The target is a DUF1893 domain-containing protein from an unclassified bacterium.

Target sequence: MKEWQEKIDDLQQAGLTLQVEKAGRVIFASAEPMLKPLLLCLQRRRSDMAGATVIDKIVGRAAAYLCVEGKVAEVITPLASHGAQEVLQQAGIPLQAQRVVAQIMNRDNTGPCPMEQLAGQARSAEEFYQALSARIAVKQAQE

Starting nanobody, numbered sequentially along the chain: QVQLQESGGGLVQAGGSLRLSCAASGNTSSINLIGWYRQAPGKEREFVAAISRGGGTLYADSVKGRFTISRDNAKNTVYLQMNSLKPEDTAVYYCASDSGEYWGQGTQVTVSS

Co-folded model of the target and the binder:
Amino acid sequence: MKEWQEKIDDLQQAGLTLQVEKAGRVIFASAEPMLKPLLLCLQRRRSDMAGATVIDKIVGRAAAYLCVEGKVAEVITPLASHGAQEVLQQAGIPLQAQRVVAQIMNRDNTGPCPMEQLAGQARSAEEFYQALSARIAVKQAQE
Amino acid sequence: QVQLQESGGGLVQAGGSLRLSCAASGNTSSINLIGWYRQAPGKEREFVAAISRGGGTLYADSVKGRFTISRDNAKNTVYLQMNSLKPEDTAVYYCASDSGEYWGQGTQVTVSS
């Protein structure tokens, strides 16, 4: 079994959605769904995220943009999208994926998930990060 | 809206054992992961262990085989059993939810040689 596949198995056995490692040490871990864990890591642990390995349950274009913004060294996932491959390849960030699908779908399987739609409109990792941050700030103010 | 409170720290001789507790209160149904972190003087905080809502566990390499994380759902409490303690384990131990959204106040563990 390849070392990166063992990391996927460990993530799944622990019930995690995100694990971030640097220099062989876990620096961030979460079991919360969607993009929130990766966004929090970028916002709160940005310097630690740079040069880190990201192991994430699902990597679409949106997650890939956040990884680029965080300047991560590599991405490992059981499931990636074609958009994630494109974003990470353009940024020179290695991707190890067990499966690659055309796009990450919403829960009803009727179309791309909302965050993938937002990421599809962005032209860069920075543009996506600013758009996502603005969207989260508006939602938090309404709560 | 979630409070985490550590207990069980203290002074112990090398080779000894100690059990830390992390009691959660408030809206605990929103917590998917409880983890232990530690910070020694002059060093960066490091991950120790975590347990998910489903019971899955993750350990730092430095504590595998010596530390065990577990949970008691009836008491909303997570435990860290620390065996074969070394002076290098001396630190303030913190429990935290889902990557640090909620933190406890910390409990001191001191391992003497």
């Amino acid at each position: 079994m390849k070392e990166w596949q063992e990391k996927i198995d460990d993530l799944q056995q622990a019930g995690l959605t995100l694990q971030v490692e640097k220099a062989g040490r876990v620096i961030f871990a979460s079991a919360e769904p969607m993009l929130k864990p990766l966004l929090l890591c970028l916002q709160r642990r940005r310097s630690d995220m740079a040069g880190a390995t990201v192991i994430d349950k699902i990597v679409g274009r949106a997650a890939a943009y956040l990884c680029v913004e965080g300047k991560v060294a590599e991405v490992i996932t059981p499931l990636a999208s074609h958009g994630a491959q494109e974003v990470l390849q353009q940024a020179g960030i290695p991707l190890q994926a067990q499966r690659v699908v055309a796009q990450i779908m919403n829960r009803d399987n009727t179309g791309p998930c909302p965050m993938e739609q937002l990421a599809g409109q962005a032209r860069s990792a920075e543009e996506f990060y600013q758009a996502l941050s603005a969207r989260i700030a508006v939602k938090q103010a309404q709560e | 809206q979630v409070q985490l409170q550590e207990s069980g720290g203290g002074l112990v001789q090398a080779g000894g054992s100690l059990r830390l507790s992390c009691a959660a209160s408030g809206n605990t149904s929103s917590i998917n992961l409880i983890g232990w972190y530690r910070q020694a003087p002059g060093k960066e905080r490091e991950f120790v262990a975590a347990i998910s809502r489903g019971g899955g566990t993750l350990y730092a390499d430095s504590v595998k085989g010596r530390f065990t994380i577990s949970r008691d759902n009836a008491k909303n409490t997570v435990y860290l059993q620390m065996n074969s303690l070394k002076p290098e384990d001396t630190a303030v131990y913190y429990c935290a939810s889902d990557s640090g959204e909620y933190w406890g106040q910390g409990t001191q563990v001191t391992v003497s040689s």

All structures and binding effects here are computed predictions, and none has been tested experimentally.

## Mutant 1: G56H/D98Y

In the starting binder, our first reference, G56 in CDR2 grazes target Q13 and A14, while D98 in CDR3 rests against the similarly charged target E32. Basically, G56H/D98Y pushes predicted binding sharply downward. No reliable bound arrangement emerges, so there are no new contacts to inspect. Either larger side chain might crowd the interface.

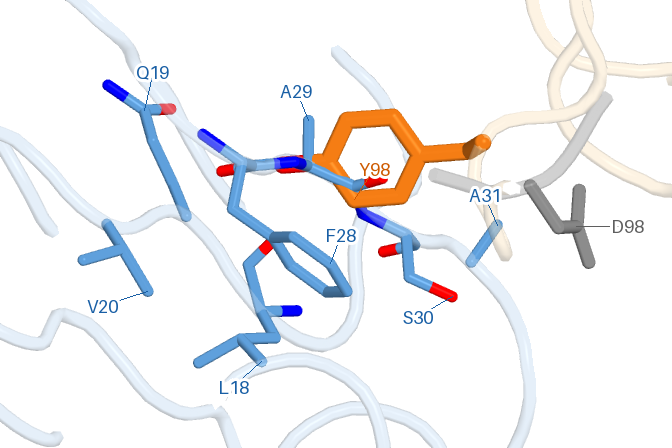
D98Y overlaid on the earlier pose near target F28, A29, S30 and A31, with the old side chain gray, the new one orange and target residues blue. Throughout, dashed lines are the polar contacts of just the one model drawn; the text goes by what most predictions agree on, which may be fewer bonds.

## Mutant 2: N32K/S99G

Binder N32 in CDR1 touches target A31, and S99 in CDR3 lies against target F28 while making a backbone hydrogen bond with A29. The N32K/S99G substitution enhances predicted affinity and becomes the reference.

K32 reaches across target A31, E32 and P33, and the G99 backbone bonds to target R44. Binder D98 also gains contact with target S30. Lysine may complement the acidic E32 while glycine lets the loop resettle, but their contributions can't be separated.

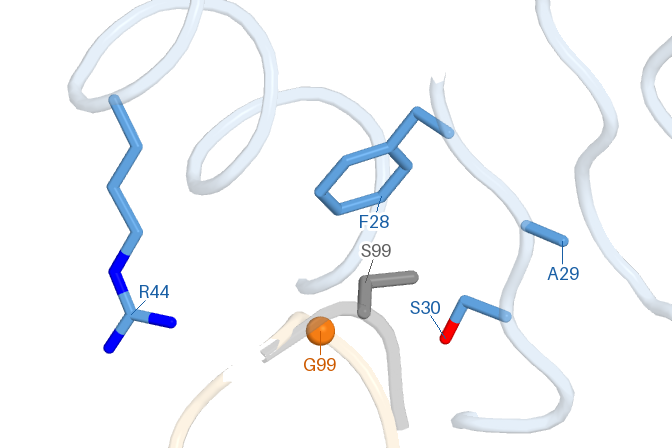
S99G beside target F28, A29, S30 and R44.

## Mutant 3: S30I/S52T

Binder S30 in CDR1 only brushes target E32, whereas S52 in CDR2 hydrogen-bonds to the backbone of target A14. The verdict on S30I/S52T: it seems to hurt predicted binding badly.

I30 remains peripheral, T52 loses the hydrogen bond, and binder L33 trades target L16 and A29 for A31. Threonine's extra methyl group may disturb a close fit, though I30 could also contribute.

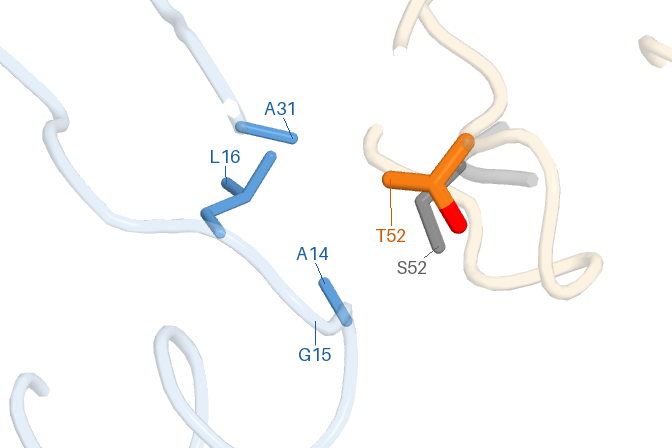
S52T among target A14, G15, L16 and A31.

## Mutant 4: T57I/D98G

Binder T57 in CDR2 skims target A14, and D98 hydrogen-bonds to target S30 and the backbone of A31. With T57I/D98G on the binder, modeled binding is far down against the reference. The complex has no dependable pose, plausibly because glycine lacks the side chain to make those bonds.

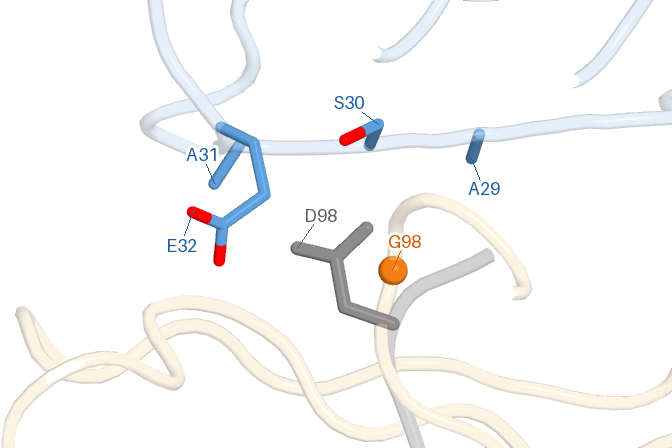
D98G next to target A29, S30, A31 and E32.

## Mutant 5: T57K/G99L

Binder T57 has only a glancing contact with target A14, and G99 holds target R44 through its backbone. Following T57K/G99L, predicted binding is reduced.

L99 keeps that bond and adds contacts with target E32, K36, P37 and L40, so the contacts don't explain the decline. The cost could lie in leucine's shape or in the new lysine, which hardly reaches target Q13 and A14.

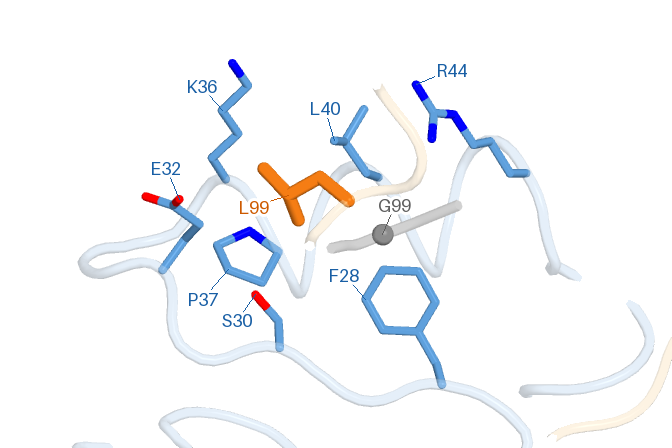
G99L with target E32, K36, P37, L40 and R44.

## Mutant 6: L33Y/T57R

Here L33Y/T57R is examined. Binder L33 in CDR1 nestles against target L16, A29 and S30, while T57 grazes target A14. Predicted binding is greatly diminished, and the binder can't be placed with confidence. Tyrosine may be too bulky for leucine's niche, although the arginine could share the blame.

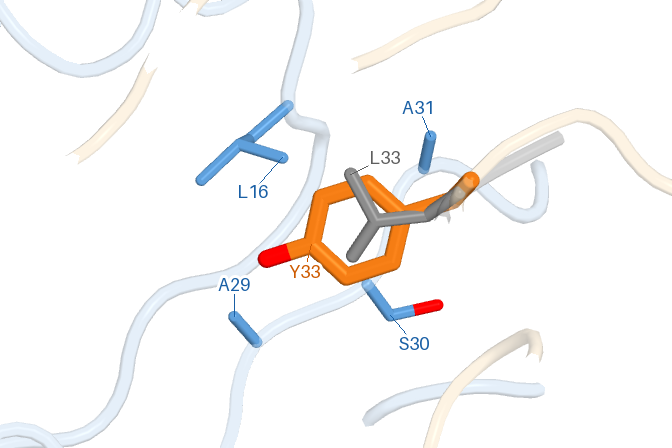
L33Y overlaid on the earlier pose, near target L16, A29, S30 and A31.

## Mutant 7: S52K/G99L

Binder S52 and G99 hydrogen-bond to target A14 and R44, respectively. In short, S52K/G99L drives computed binding steeply downward, leaving no trustworthy pose. L99 still allows a defined complex in mutant 5, so suspicion falls on replacing the small serine with a long, charged lysine.

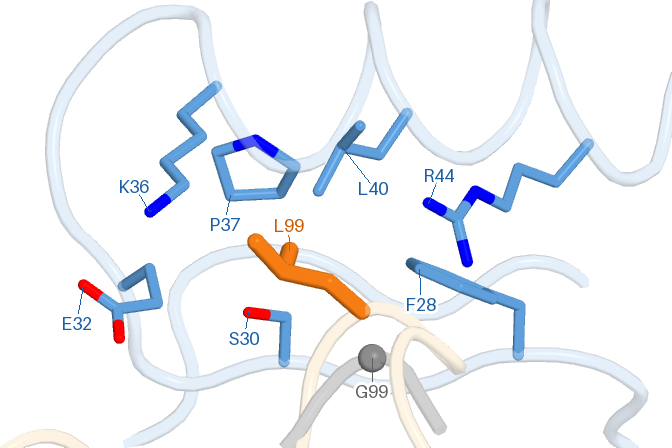
G99L amid target F28, E32, P37, L40 and R44.

## Mutant 8: S52G/G100R

Binder S52 bonds to the target's A14 backbone, and G100 in CDR3 just reaches target R44. The S52G/G100R substitution strongly reduces predicted affinity, and the binder's placement becomes uncertain. Both mutations are plausible causes: one removes a bonding hydroxyl, and the other brings positive charge toward target R44 and R45.

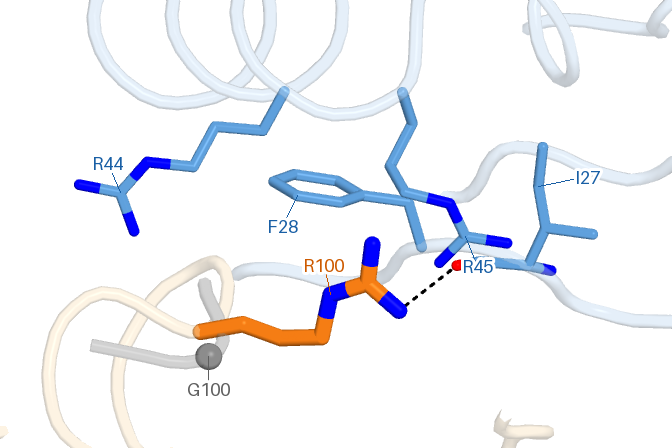
G100R near target I27, F28, R44 and R45.

## Mutant 9: K32G/G100E

Binder K32 lies along target A31, E32 and P33, while G100 makes little contact with target R44. The verdict on K32G/G100E: it seems to help predicted binding, and this mutant becomes the reference.

E100 forms a salt bridge with target R45, leans on F28 and bonds to R44 through its backbone. G32 gives up most of the lysine's contacts, so the glutamate's fit to this basic patch probably outweighs a loss in CDR1.

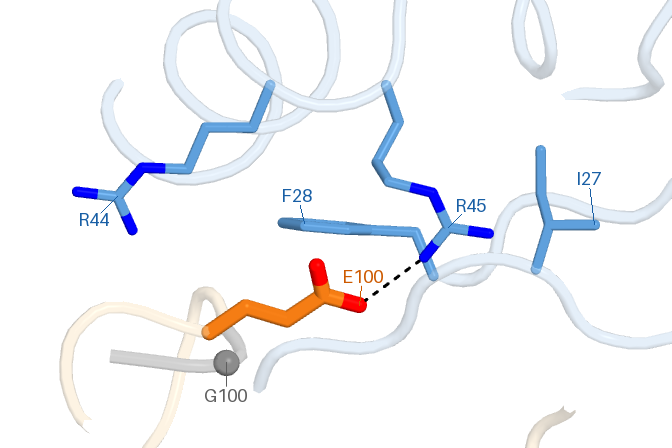
G100E near target I27, F28, R44 and R45.

## Mutant 10: G54K/G99S

Binder G54 in CDR2 has no consistent target contact, and G99 has its backbone bond to target R44. With G54K/G99S on the binder, expected binding is down against the reference.

K54 finds no steady partner. S99 touches target F28 and L40 and hydrogen-bonds to target S30 and E32, but binder D98 loses its hold on that same S30. Serine may be displacing a more useful interaction.

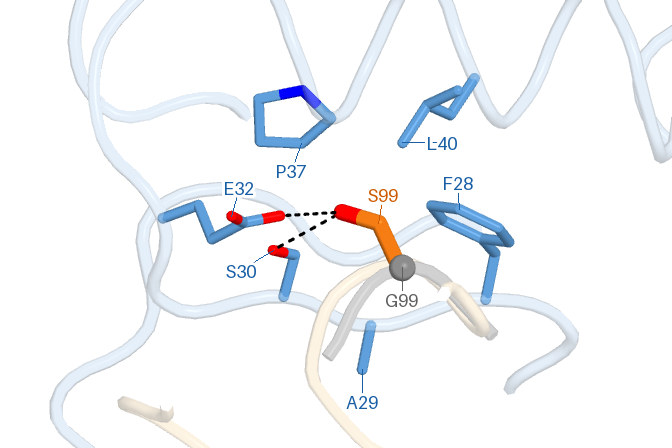
G99S with target F28, S30, E32 and L40.

## Mutant 11: S30E/D98S

Binder S30 brushes target E32, and D98 now bonds to target S30 and the backbones of A31 and E32. Following S30E/D98S, predicted binding is greatly reduced, with no reliable complex. Serine may be too short to sustain the aspartate's bonds, and the new glutamate may repel target E32.

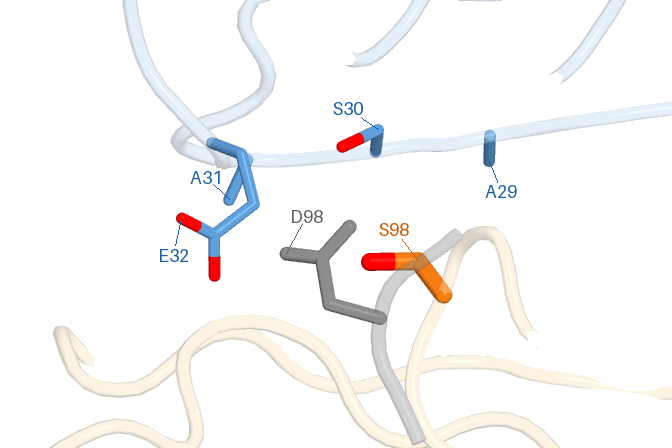
D98S overlaid on the earlier pose, beside target A29, S30, A31 and E32.

## Mutant 12: L58F/D98G

Next comes L58F/D98G. Binder L58 in CDR2 sits against target Q19 and V26, while D98 grips the target's S30 to E32 stretch. Modeled binding is severely diminished, and no convincing pose appears. Losing the aspartate could be enough to account for this, so we learn little about phenylalanine at 58.

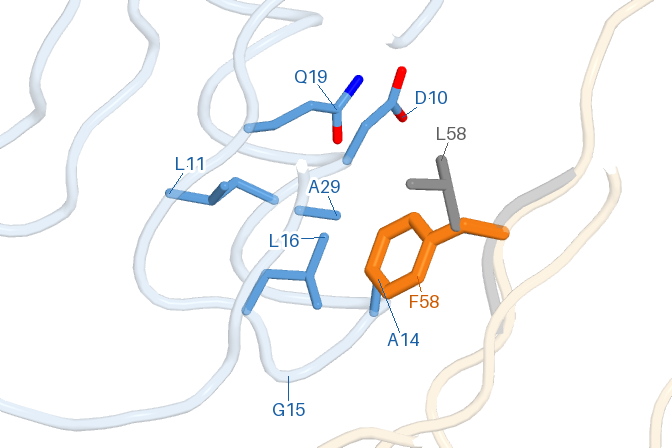
L58F overlaid on the earlier pose, near target A14, L16 and Q19.

## Mutant 13: G32F/D98N

Binder G32 lightly touches target A31 and E32, whose backbones bond to binder D98. Basically, G32F/D98N sends predicted binding far downward, with the pose unresolved. Asparagine is close to aspartate in size, which hints that the carboxylate itself matters, but the bulky phenylalanine could also be responsible.

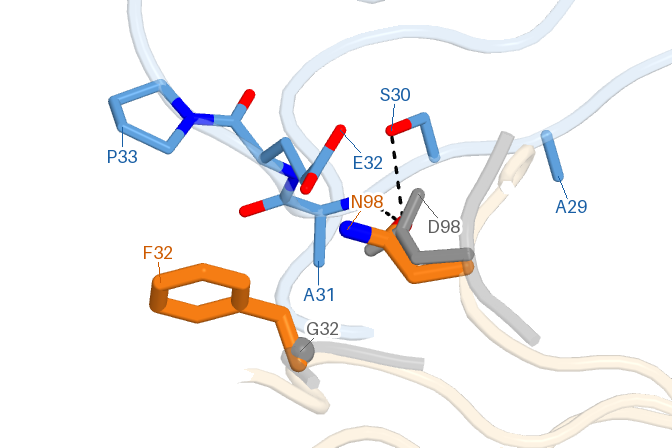
D98N and G32F with target S30, A31, E32 and P33.

## Mutant 14: L33A/G99R

Binder L33 fits against target L16, A29 and S30, and G99 bonds to target R44. The L33A/G99R substitution sharply reduces expected affinity and yields no credible bound structure. Alanine may leave a hydrophobic gap, while arginine may be repelled by target K36 and R44.

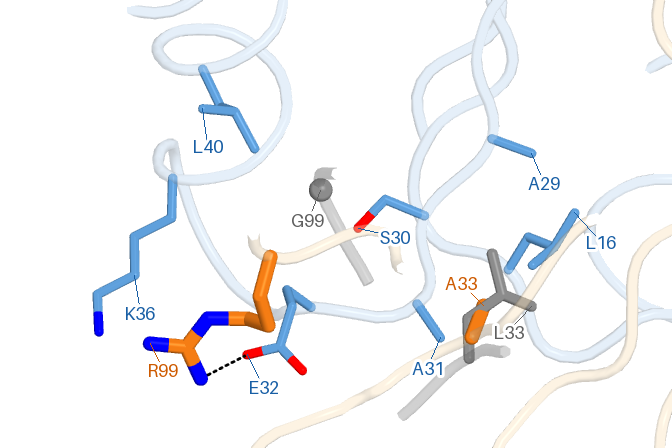
G99R and L33A with target L16, A29, E32, K36 and L40.

## Mutant 15: G32K/G99I

Binder G32 grazes target A31 and E32, and G99 offers only its backbone bond to target R44. The verdict on G32K/G99I: it appears to help modeled binding, making this the new reference.

K32 again spans target A31, E32 and P33. I99 keeps the R44 bond and settles against target E32, P37 and L40, although binder E101 loses its salt bridge to target K36. Added packing at both positions probably helps. Leucine makes similar contacts in mutant 5 without a gain, so side-chain shape or the accompanying mutations may matter.

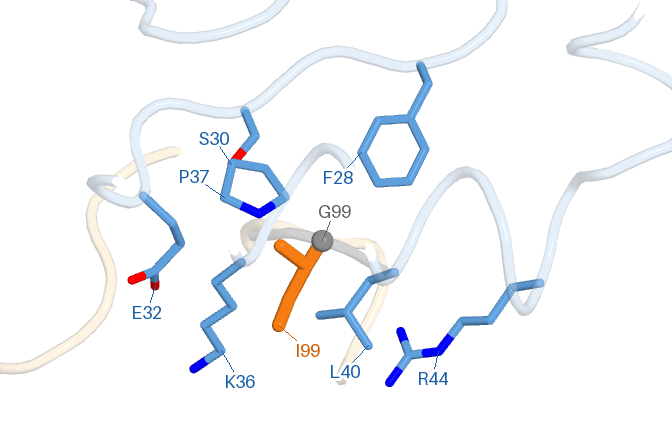
G99I with target E32, K36, P37, L40 and R44.

## Mutant 16: K32E/T57A

Binder K32 covers target A31, E32 and P33, while T57 skims target Q13 and A14. With K32E/T57A on the binder, predicted binding is far below the reference.

The new glutamate loses target P33 but stays against target A31 and E32, and A57 remains marginal. Repulsion between the two glutamates is a likely cause, though T57A could contribute.

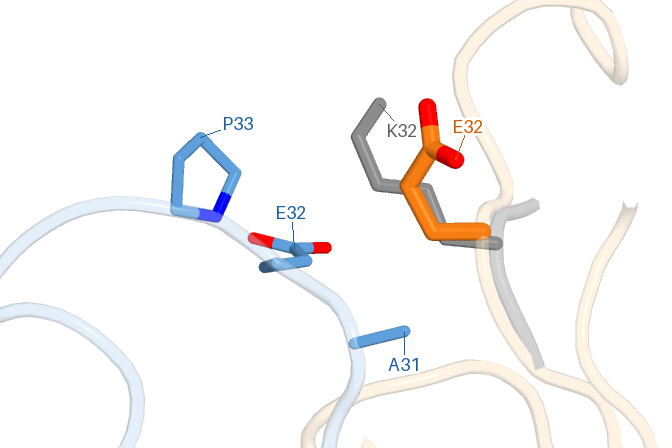
K32E facing target A31, E32 and P33.

## What this target wants

The best design is mutant 15, which carries N32K/S99I/G100E relative to the start and is predicted to bind far better.

Final sequence: QVQLQESGGGLVQAGGSLRLSCAASGNTSSIKLIGWYRQAPGKEREFVAAISRGGGTLYADSVKGRFTISRDNAKNTVYLQMNSLKPEDTAVYYCASDIEEYWGQGTQVTVSS

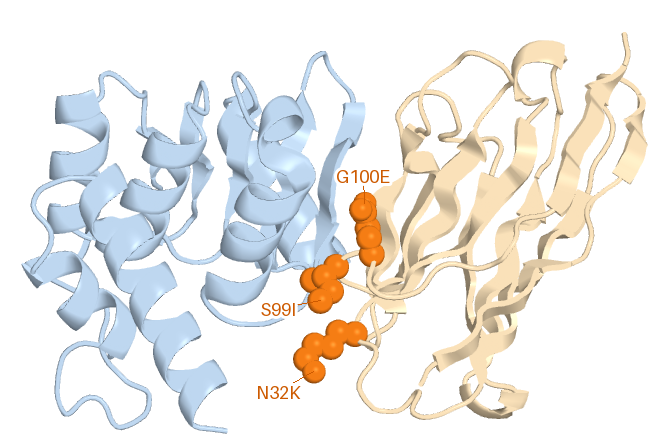
The final complex, with the target pale blue, the binder pale orange and side chains that differ from the start as orange spheres.

Every mutant pairs two mutations, so preferences at single positions are inferences. In CDR3, the predictions favor aspartate at 98, hydrogen-bonding to target S30 and the adjoining backbone despite the acidic E32 nearby. They also favor isoleucine at 99 against target P37 and L40, and glutamate at 100 paired with target R45.

In CDR1, they favor lysine at 32 beside target E32, and a medium-sized hydrophobic leucine at 33 against target L16 and A29. In CDR2, a small serine at 52 supplies the bond to target A14. Binder L58 and framework F47 cover target V26, though alternatives there are largely unexplored.

The predictions argue against replacing binder D98, S52 or L33, since every mutant that does so fares far worse. They also discourage negative charge at binder position 32 and positive charge at 99 or 100, where the target presents the same charges in return.